The binder covers a surface of the Nocardioidaceae acyl-coenzyme A thioesterase THEM4 where the exposed edge of a β-strand runs beside a partly hydrophobic helix. The 65-residue minibinder pairs its first strand with that edge and lays two helices and a second strand over the surroundings. All structures and binding outcomes here are computed, and none has been tested by experiment.

Target sequence: MHRFDPRQEGAPGITHGGLVAAAFDDLFGFLLYRVGELAVTRSLTVEYLRPVLLRTDYEFSAHVRDRSGRRLHVEAAALDADDSPVATAHATFVVVDVEHFEQGNPVGRS

Starting binder sequence: MIEIIVVLRDPGDATPEEQERTAQVVRRFLEETGPPSPALRAAFERHLRRLRDVFDIREIRVREN

Computed backbone of the complex, before any changes:
């Protein structure tokens, strides 16, 4: 008899929805690093279309949709091996300067 | 438009081999992207420590459209 792993308390064989959201947030991190922006997450929305399976490769892609002032709007999708979406995400990030980031209180900046 | 593409999986319990592969893939991405500002690099490296324990990242690509 197997005990539940707290990190896998969802359905057996299925990635927990919180981990899928974390994957999108990490993906956006790679995107922001590549485009050279230091930013904090303002919002993240994930739509779960089909189960994301353990031990299964998915192709996550992300891009900047547009930019308005200090806000970056980003979009992403996760595709299975047949190029069919299993989840999508969009997010807004707020660009911060390094001086405000290093002051230890980056939240609430505009 | 710049698009980041990452091939990843949730390994359940990642093996040392999977963790090392993820570290190498991420390291290559950082090297190919070049040195950003020191603040951005430092912030991202703290994030990286968390990433390597969660996902098996098999590939990172950058596409410019």

At the start, binder Ile4, Val6 and Leu8 form backbone hydrogen bonds with target Ala62, Phe60 and Tyr58, while the binder's helices gather around target Phe30 and Tyr33. Each candidate makes replacements in the best design so far and is compared with it.

The first candidate is R9P+F55I. Binder Arg9 lies along target Arg55 and Thr56 and forms a salt bridge with Asp57, while binder Phe55, in a loop, touches target Leu19 and Ala23. Predicted binding is much weaker. The binder shifts, Pro9 only grazes target Leu54, and Ile55 keeps just Ala23. Proline, with its constrained backbone, probably suits this strand poorly.

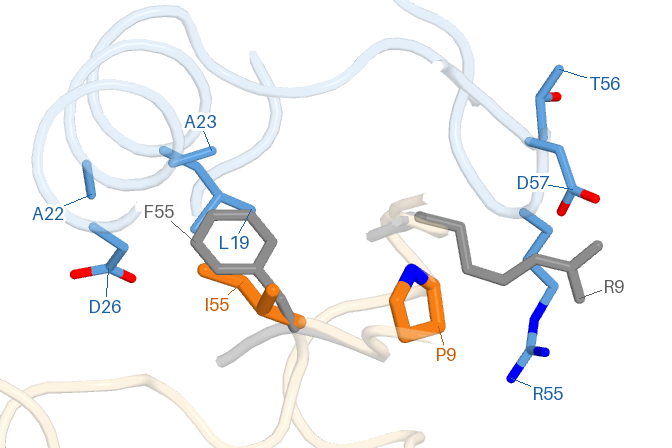
R9P+F55I near target Leu19, Ala23, Arg55 and Asp57, with old side chains gray, new ones orange and target residues blue. The close-ups each come from a single predicted structure, whose polar contacts are dashed; only those that persist from model to model count as bonds in the text.

E3K+I4F alters binder Glu3, against target Ser61, and Ile4, against target Phe30, Leu31 and Arg34. Computed binding goes down. The binder moves: Lys3 retains Ser61, but the backbone of Phe4 pairs with target Phe60 instead of Ala62, and binder Val6 and Leu8 lose their pairing. The bulky ring may push the strand out of register.

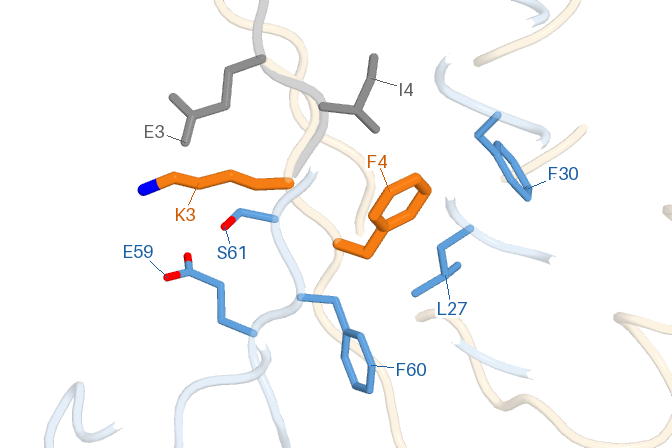
E3K+I4F near target Leu27, Phe30, Phe60 and Ser61, with the old binder laid onto the new pose.

E3A+R9Y revisits binder Glu3, beside target Ser61, and Arg9, the partner of target Asp57. This candidate is predicted to bind more weakly. Ala3 touches target Glu59 and Ser61, Tyr9 retains only target Arg55, and binder Ile4 leaves target Leu31 and Arg34. Tyrosine may fit this polar stretch less well than a flexible side chain.

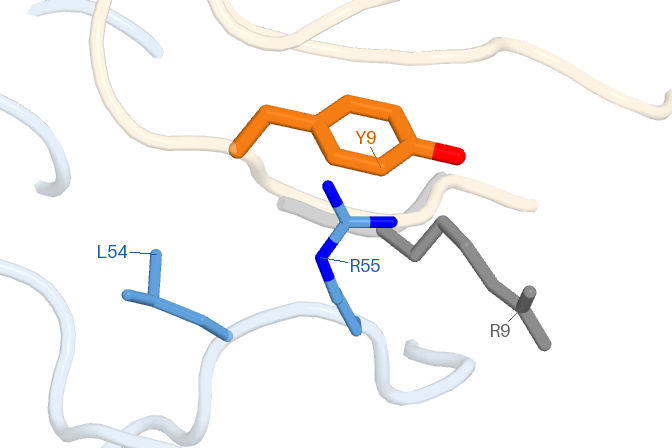
R9Y beside target Leu54 and Arg55, with the old binder laid onto the new pose.

In V6P+I57M, the residues replaced are binder Val6, which touches target Leu27 and pairs with Phe60, and binder Ile57, which rests on target Phe30. The candidate is far less likely to bind, by the model. Met57 still reaches Phe30, but the backbone bonds to target Phe60 and Ala62 disappear. Proline has no amide hydrogen to donate, so it probably interrupts the shared sheet.

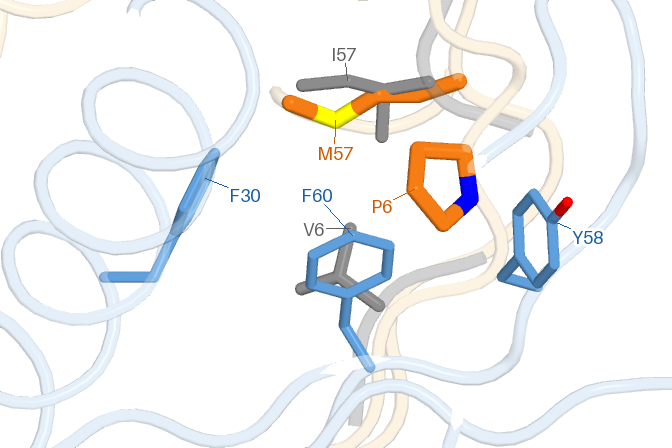
V6P+I57M near target Phe30, Tyr58 and Phe60, with the old binder laid onto the new pose.

I2M+F44V+H47Y changes binder Ile2, against target Arg34 and Val35; Phe44, against target Gly29, Phe30 and Tyr33; and His47, which skims target Asp25 and Asp26. Predicted binding is essentially unchanged. Met2 meets target Leu31 and Arg34, Val44 keeps only Tyr33, and Tyr47 settles against Asp26. Either these positions are tolerant or gains and losses cancel.

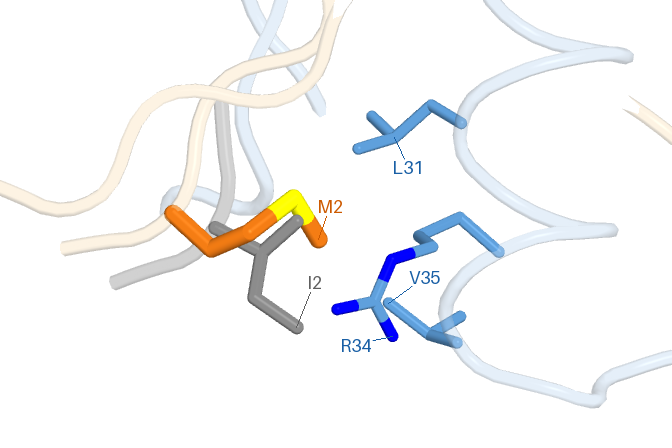
I2M beside target Leu31, Arg34 and Val35.

E3K+R61H replaces binder Glu3, on target Ser61, and Arg61, which forms a salt bridge with target Glu59. Computed binding stays about level. Lys3 keeps its neighbor, while His61 makes no lasting contact. The bridge seems dispensable here, and the tolerance of lysine points to I4F as the likelier cause of the earlier slipped strand.

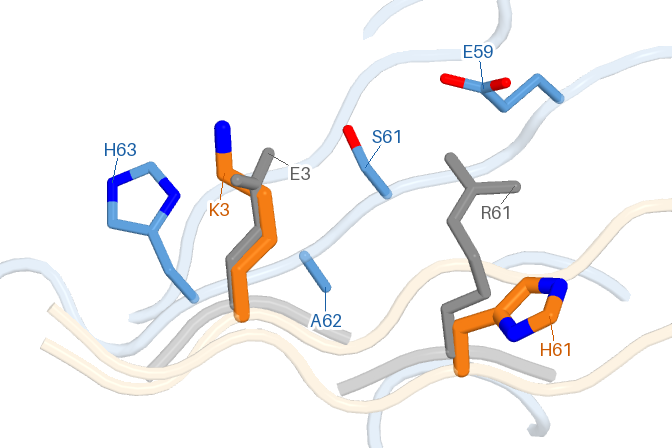
E3K+R61H near target Glu59, Ser61 and His63.

R9Q+F44V+F55I takes binder Arg9 from target Asp57, Phe44 from the area of target Phe30 and Tyr33, and Phe55 from target Leu19 and Ala23. The model predicts much the same binding. Gln9 hydrogen-bonds to the backbone of target Thr56, Val44 touches Tyr33, and Ile55 holds both Leu19 and Ala23. Since F55I is tolerated here, proline probably accounts for much of the first candidate's loss.

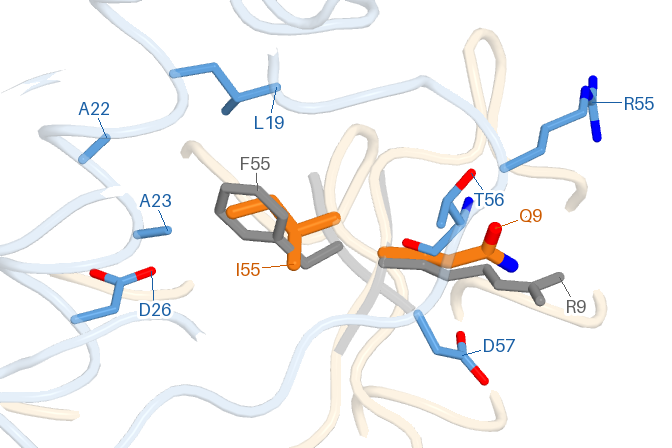
R9Q+F55I near target Leu19, Ala23, Thr56 and Asp57.

I4M+R9Q pairs a replacement of binder Ile4, among target Phe30, Leu31 and Arg34, with one of Arg9, along target Arg55 to Asp57. Predicted binding is improved, and this becomes the best design so far. Met4 preserves the isoleucine's contacts, Gln9 again bonds to the Thr56 backbone, and binder Glu18 gains a salt bridge with target Arg55. Removing a positive charge near that arginine may help, although neither replacement is tested alone.

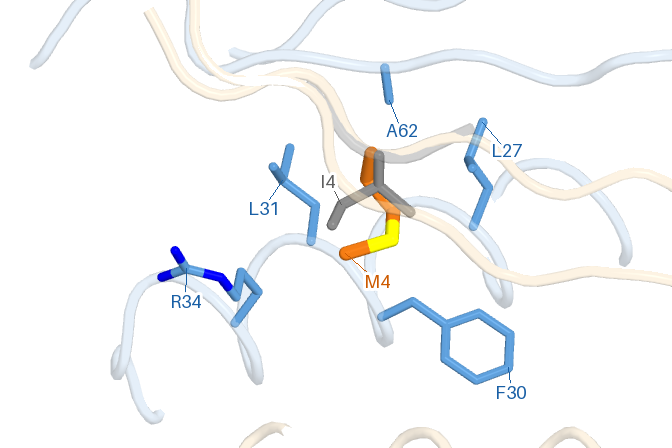
I4M among target Phe30, Leu31, Arg34 and Ala62.

H47Q+L51H alters neighbors on the binder's second helix: His47, now hydrogen-bonded to target Asp26, and Leu51, which lies against the same aspartate. Computed binding falls sharply. Gln47 bonds to target Asp25 instead, His51 touches target Ala22, and binder Met4 loses target Leu31 and Arg34. Giving up both holds on Asp26 together may unsettle the wider interface.

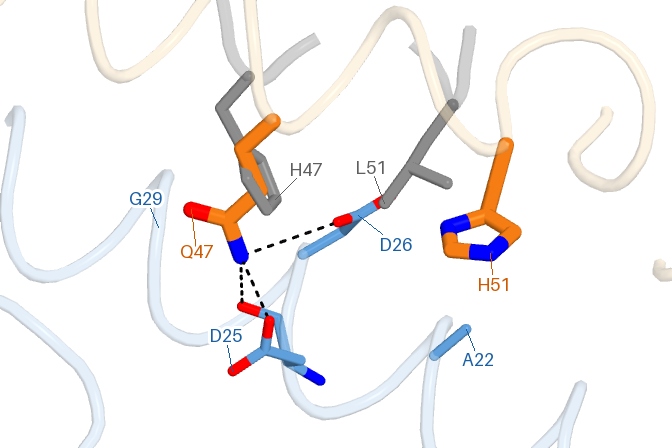
H47Q+L51H near target Ala22, Asp25 and Asp26.

L30F+F55I changes binder Leu30, on target Tyr33, and Phe55, which spans target Leu19, Ala22 and Ala23. Predicted binding is reduced. Binder Phe30 stays on Tyr33, but Ile55 reaches only Ala23, the binder shifts, and Met4 loses its backbone bond to target Ala62. Isoleucine may anchor this loop less reliably than phenylalanine, though it sufficed in another combination.

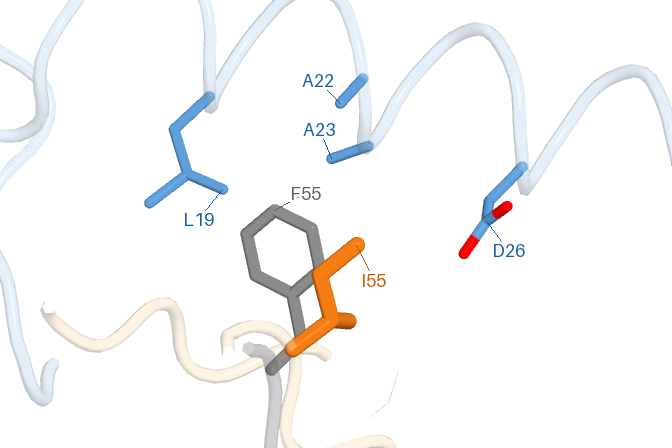
F55I near target Leu19, Ala22 and Ala23.

I2Q+G12V+R41V replaces binder Ile2, against target Arg34 and Val35; Gly12, marginally near target Leu54; and Arg41, against target Tyr33. The candidate is predicted to bind far more weakly. Gln2 and Val41 only brush the target, and Val12 has no stable contact. Lost packing at positions 2 and 41 could explain this, as could strain in a loop deprived of its glycine.

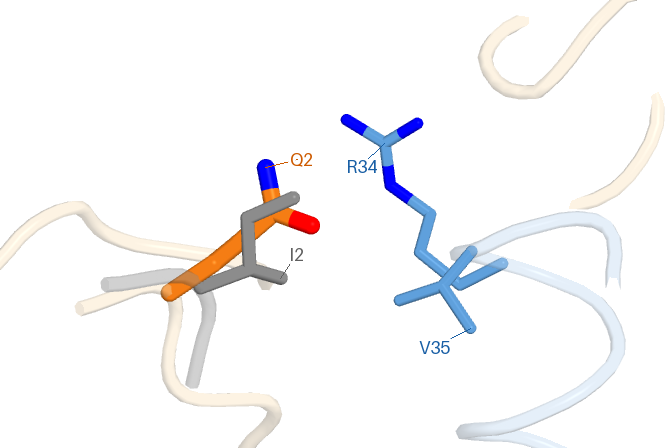
I2Q beside target Arg34 and Val35.

M4V+P35V changes binder Met4, among target Phe30, Leu31 and Arg34, and Pro35, a loop residue that scarcely meets target Tyr33. Computed binding goes up, making this the best design so far. Both valines keep their predecessors' contacts. Binder Arg41 gains a hydrogen bond to Tyr33, and Gln9 trades target Thr56 for Asp57 as its hydrogen-bond partner. Valine's preference for strands or a freer loop might help, but the contacts do not settle the cause.

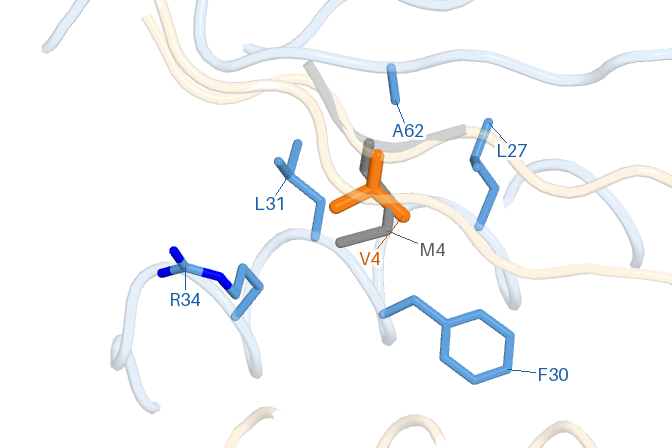
M4V among target Phe30, Leu31, Arg34 and Ala62.

L30F+L51H+V54R replaces binder Leu30, on target Tyr33; Leu51, on target Asp26; and Val54, on target Leu19. The candidate is predicted to bind more tightly and becomes the best design so far. Binder Phe30 keeps Tyr33 and His51 makes no persistent contact, while Arg54 both lies against Leu19 and forms a salt bridge with Asp26. Arginine's long chain and charged tip plausibly suit this mixed patch. The other two replacements each appeared in candidates with weaker predicted binding, so their effects may depend on context.

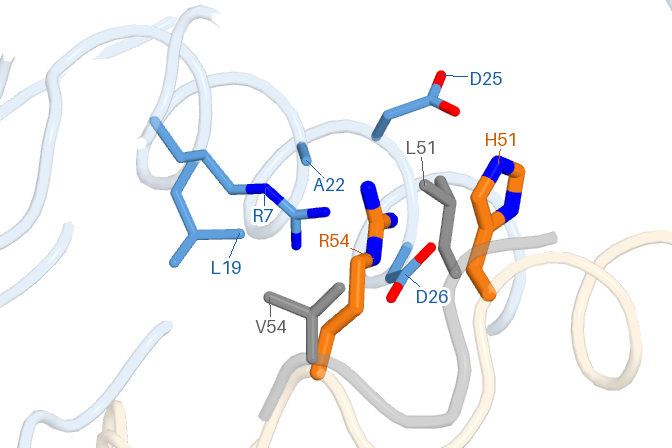
L51H+V54R near target Leu19, Asp25 and Asp26.

L48F+F55K alters binder Leu48, against target Phe30, and Phe55, across target Leu19, Ala22 and Ala23. Predicted binding is greatly reduced. Phe48 retains its contact, but Lys55 turns to a salt bridge with target Asp26, and binder Arg54 leaves Leu19. Another charge pair probably cannot repay uncovering the nonpolar patch, though the larger residue at 48 may also contribute.

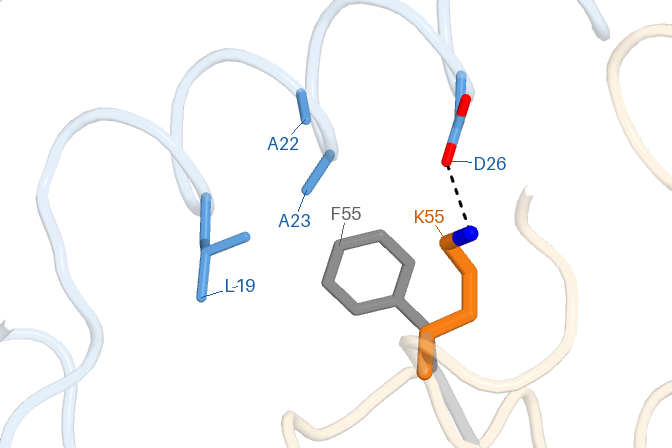
F55K near target Leu19, Ala22, Ala23 and Asp26.

P11S+V35D+L40E changes binder Pro11, whose backbone bonds to target Arg55; Val35, at the fringe of target Tyr33; and Leu40, against target Tyr33, Gly36, Glu37 and Leu38. Computed binding drops steeply. Ser11 and Asp35 preserve the old contacts, but Glu40 keeps only Tyr33 and Leu38, and binder Arg41 leaves Tyr33. A negative charge probably fits poorly on this largely nonpolar spot beside Glu37.

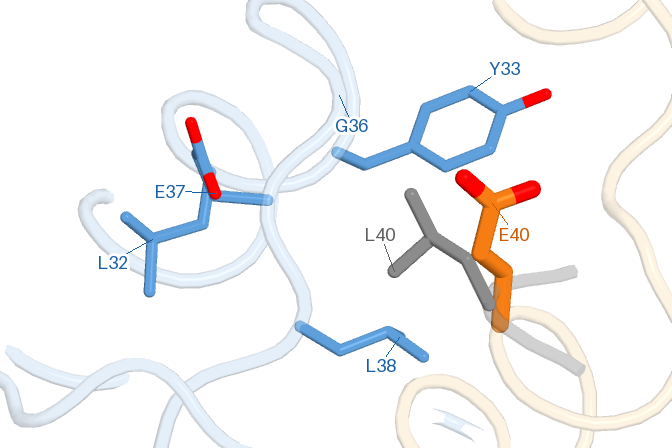
L40E near target Tyr33, Gly36, Glu37 and Leu38.

Q9W+D10W replaces binder Gln9, hydrogen-bonded to target Asp57, and Asp10, which bonds to target Thr15 and pairs with the Arg55 backbone. The candidate is less likely to bind, by the model. Trp9 touches only Arg55, while Trp10 keeps the backbone pairing and spreads across target Thr15, Leu19, Val20, Ala23, Val52 and Phe60. The hydrogen bonds to Asp57 and Thr15 vanish, as does binder Glu18's salt bridge, so the added bulk apparently fails to compensate.

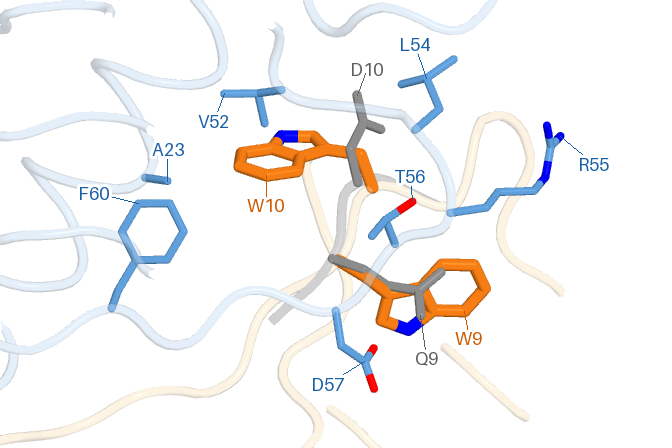
Q9W+D10W near target Ala23, Val52, Arg55, Asp57 and Phe60.

Q9G+D13E+R41E alters binder Gln9, along target Arg55 to Asp57; Asp13, whose backbone bonds to target Arg55; and Arg41, on target Tyr33. Predicted binding is much weaker. Gly9 and Glu41 retain only glancing contacts, Glu13 has no steady partner, and binder Asp10 loses its bond to target Thr15. Glycine may loosen the strand's end, while shortening residue 41 again removes support from Tyr33.

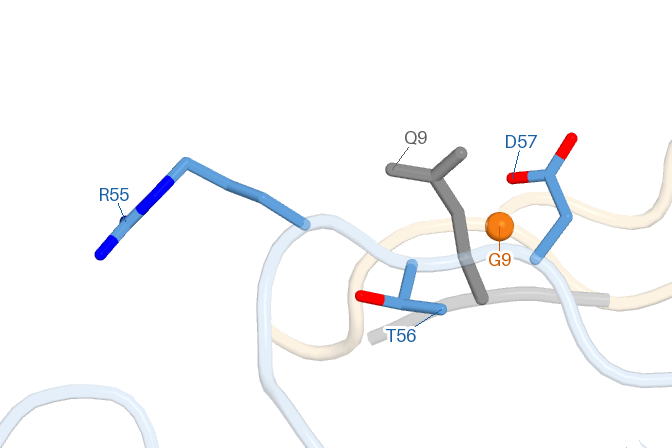
Q9G beside target Arg55, Thr56 and Asp57.

The best design overall is the one produced by L30F+L51H+V54R. It differs from the start by I4V+R9Q+L30F+P35V+L51H+V54R and is predicted to bind far more tightly, with a confidently modelled interface.

Final binder sequence: MIEVIVVLQDPGDATPEEQERTAQVVRRFFEETGVPSPALRAAFERHLRRHRDRFDIREIRVREN

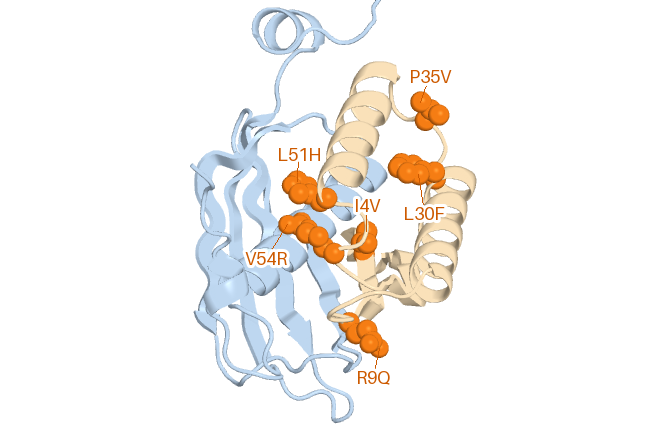
The final complex, with the target pale blue, the binder pale orange and side chains that differ from the start as orange spheres.

The predictions favor a binder whose first strand stays in register with target Tyr58, Phe60 and Ala62, with nonpolar side chains at binder positions 2, 4, 6 and 8. Position 4 accepts valine, methionine or isoleucine. At the strand's end, the model prefers polar residues that meet specific partners: binder Gln9 for target Asp57 and Asp10 for target Thr15. Around target Tyr33, it favors binder Leu40 and the long Arg41, whereas position 44 can be smaller. Near target Leu19 and Ala23, it favors a hydrophobic residue at binder position 55, most reliably phenylalanine, with binder His47 and Arg54 engaging target Asp26.

Most replacements are tested only in combination, so individual assignments remain inferences. With that limit, the predictions argue against proline or glycine in the pairing strand, large aromatic rings at binder positions 4, 9 and 10, and charged or polar residues in place of the nonpolar contacts at 2, 40 and 55.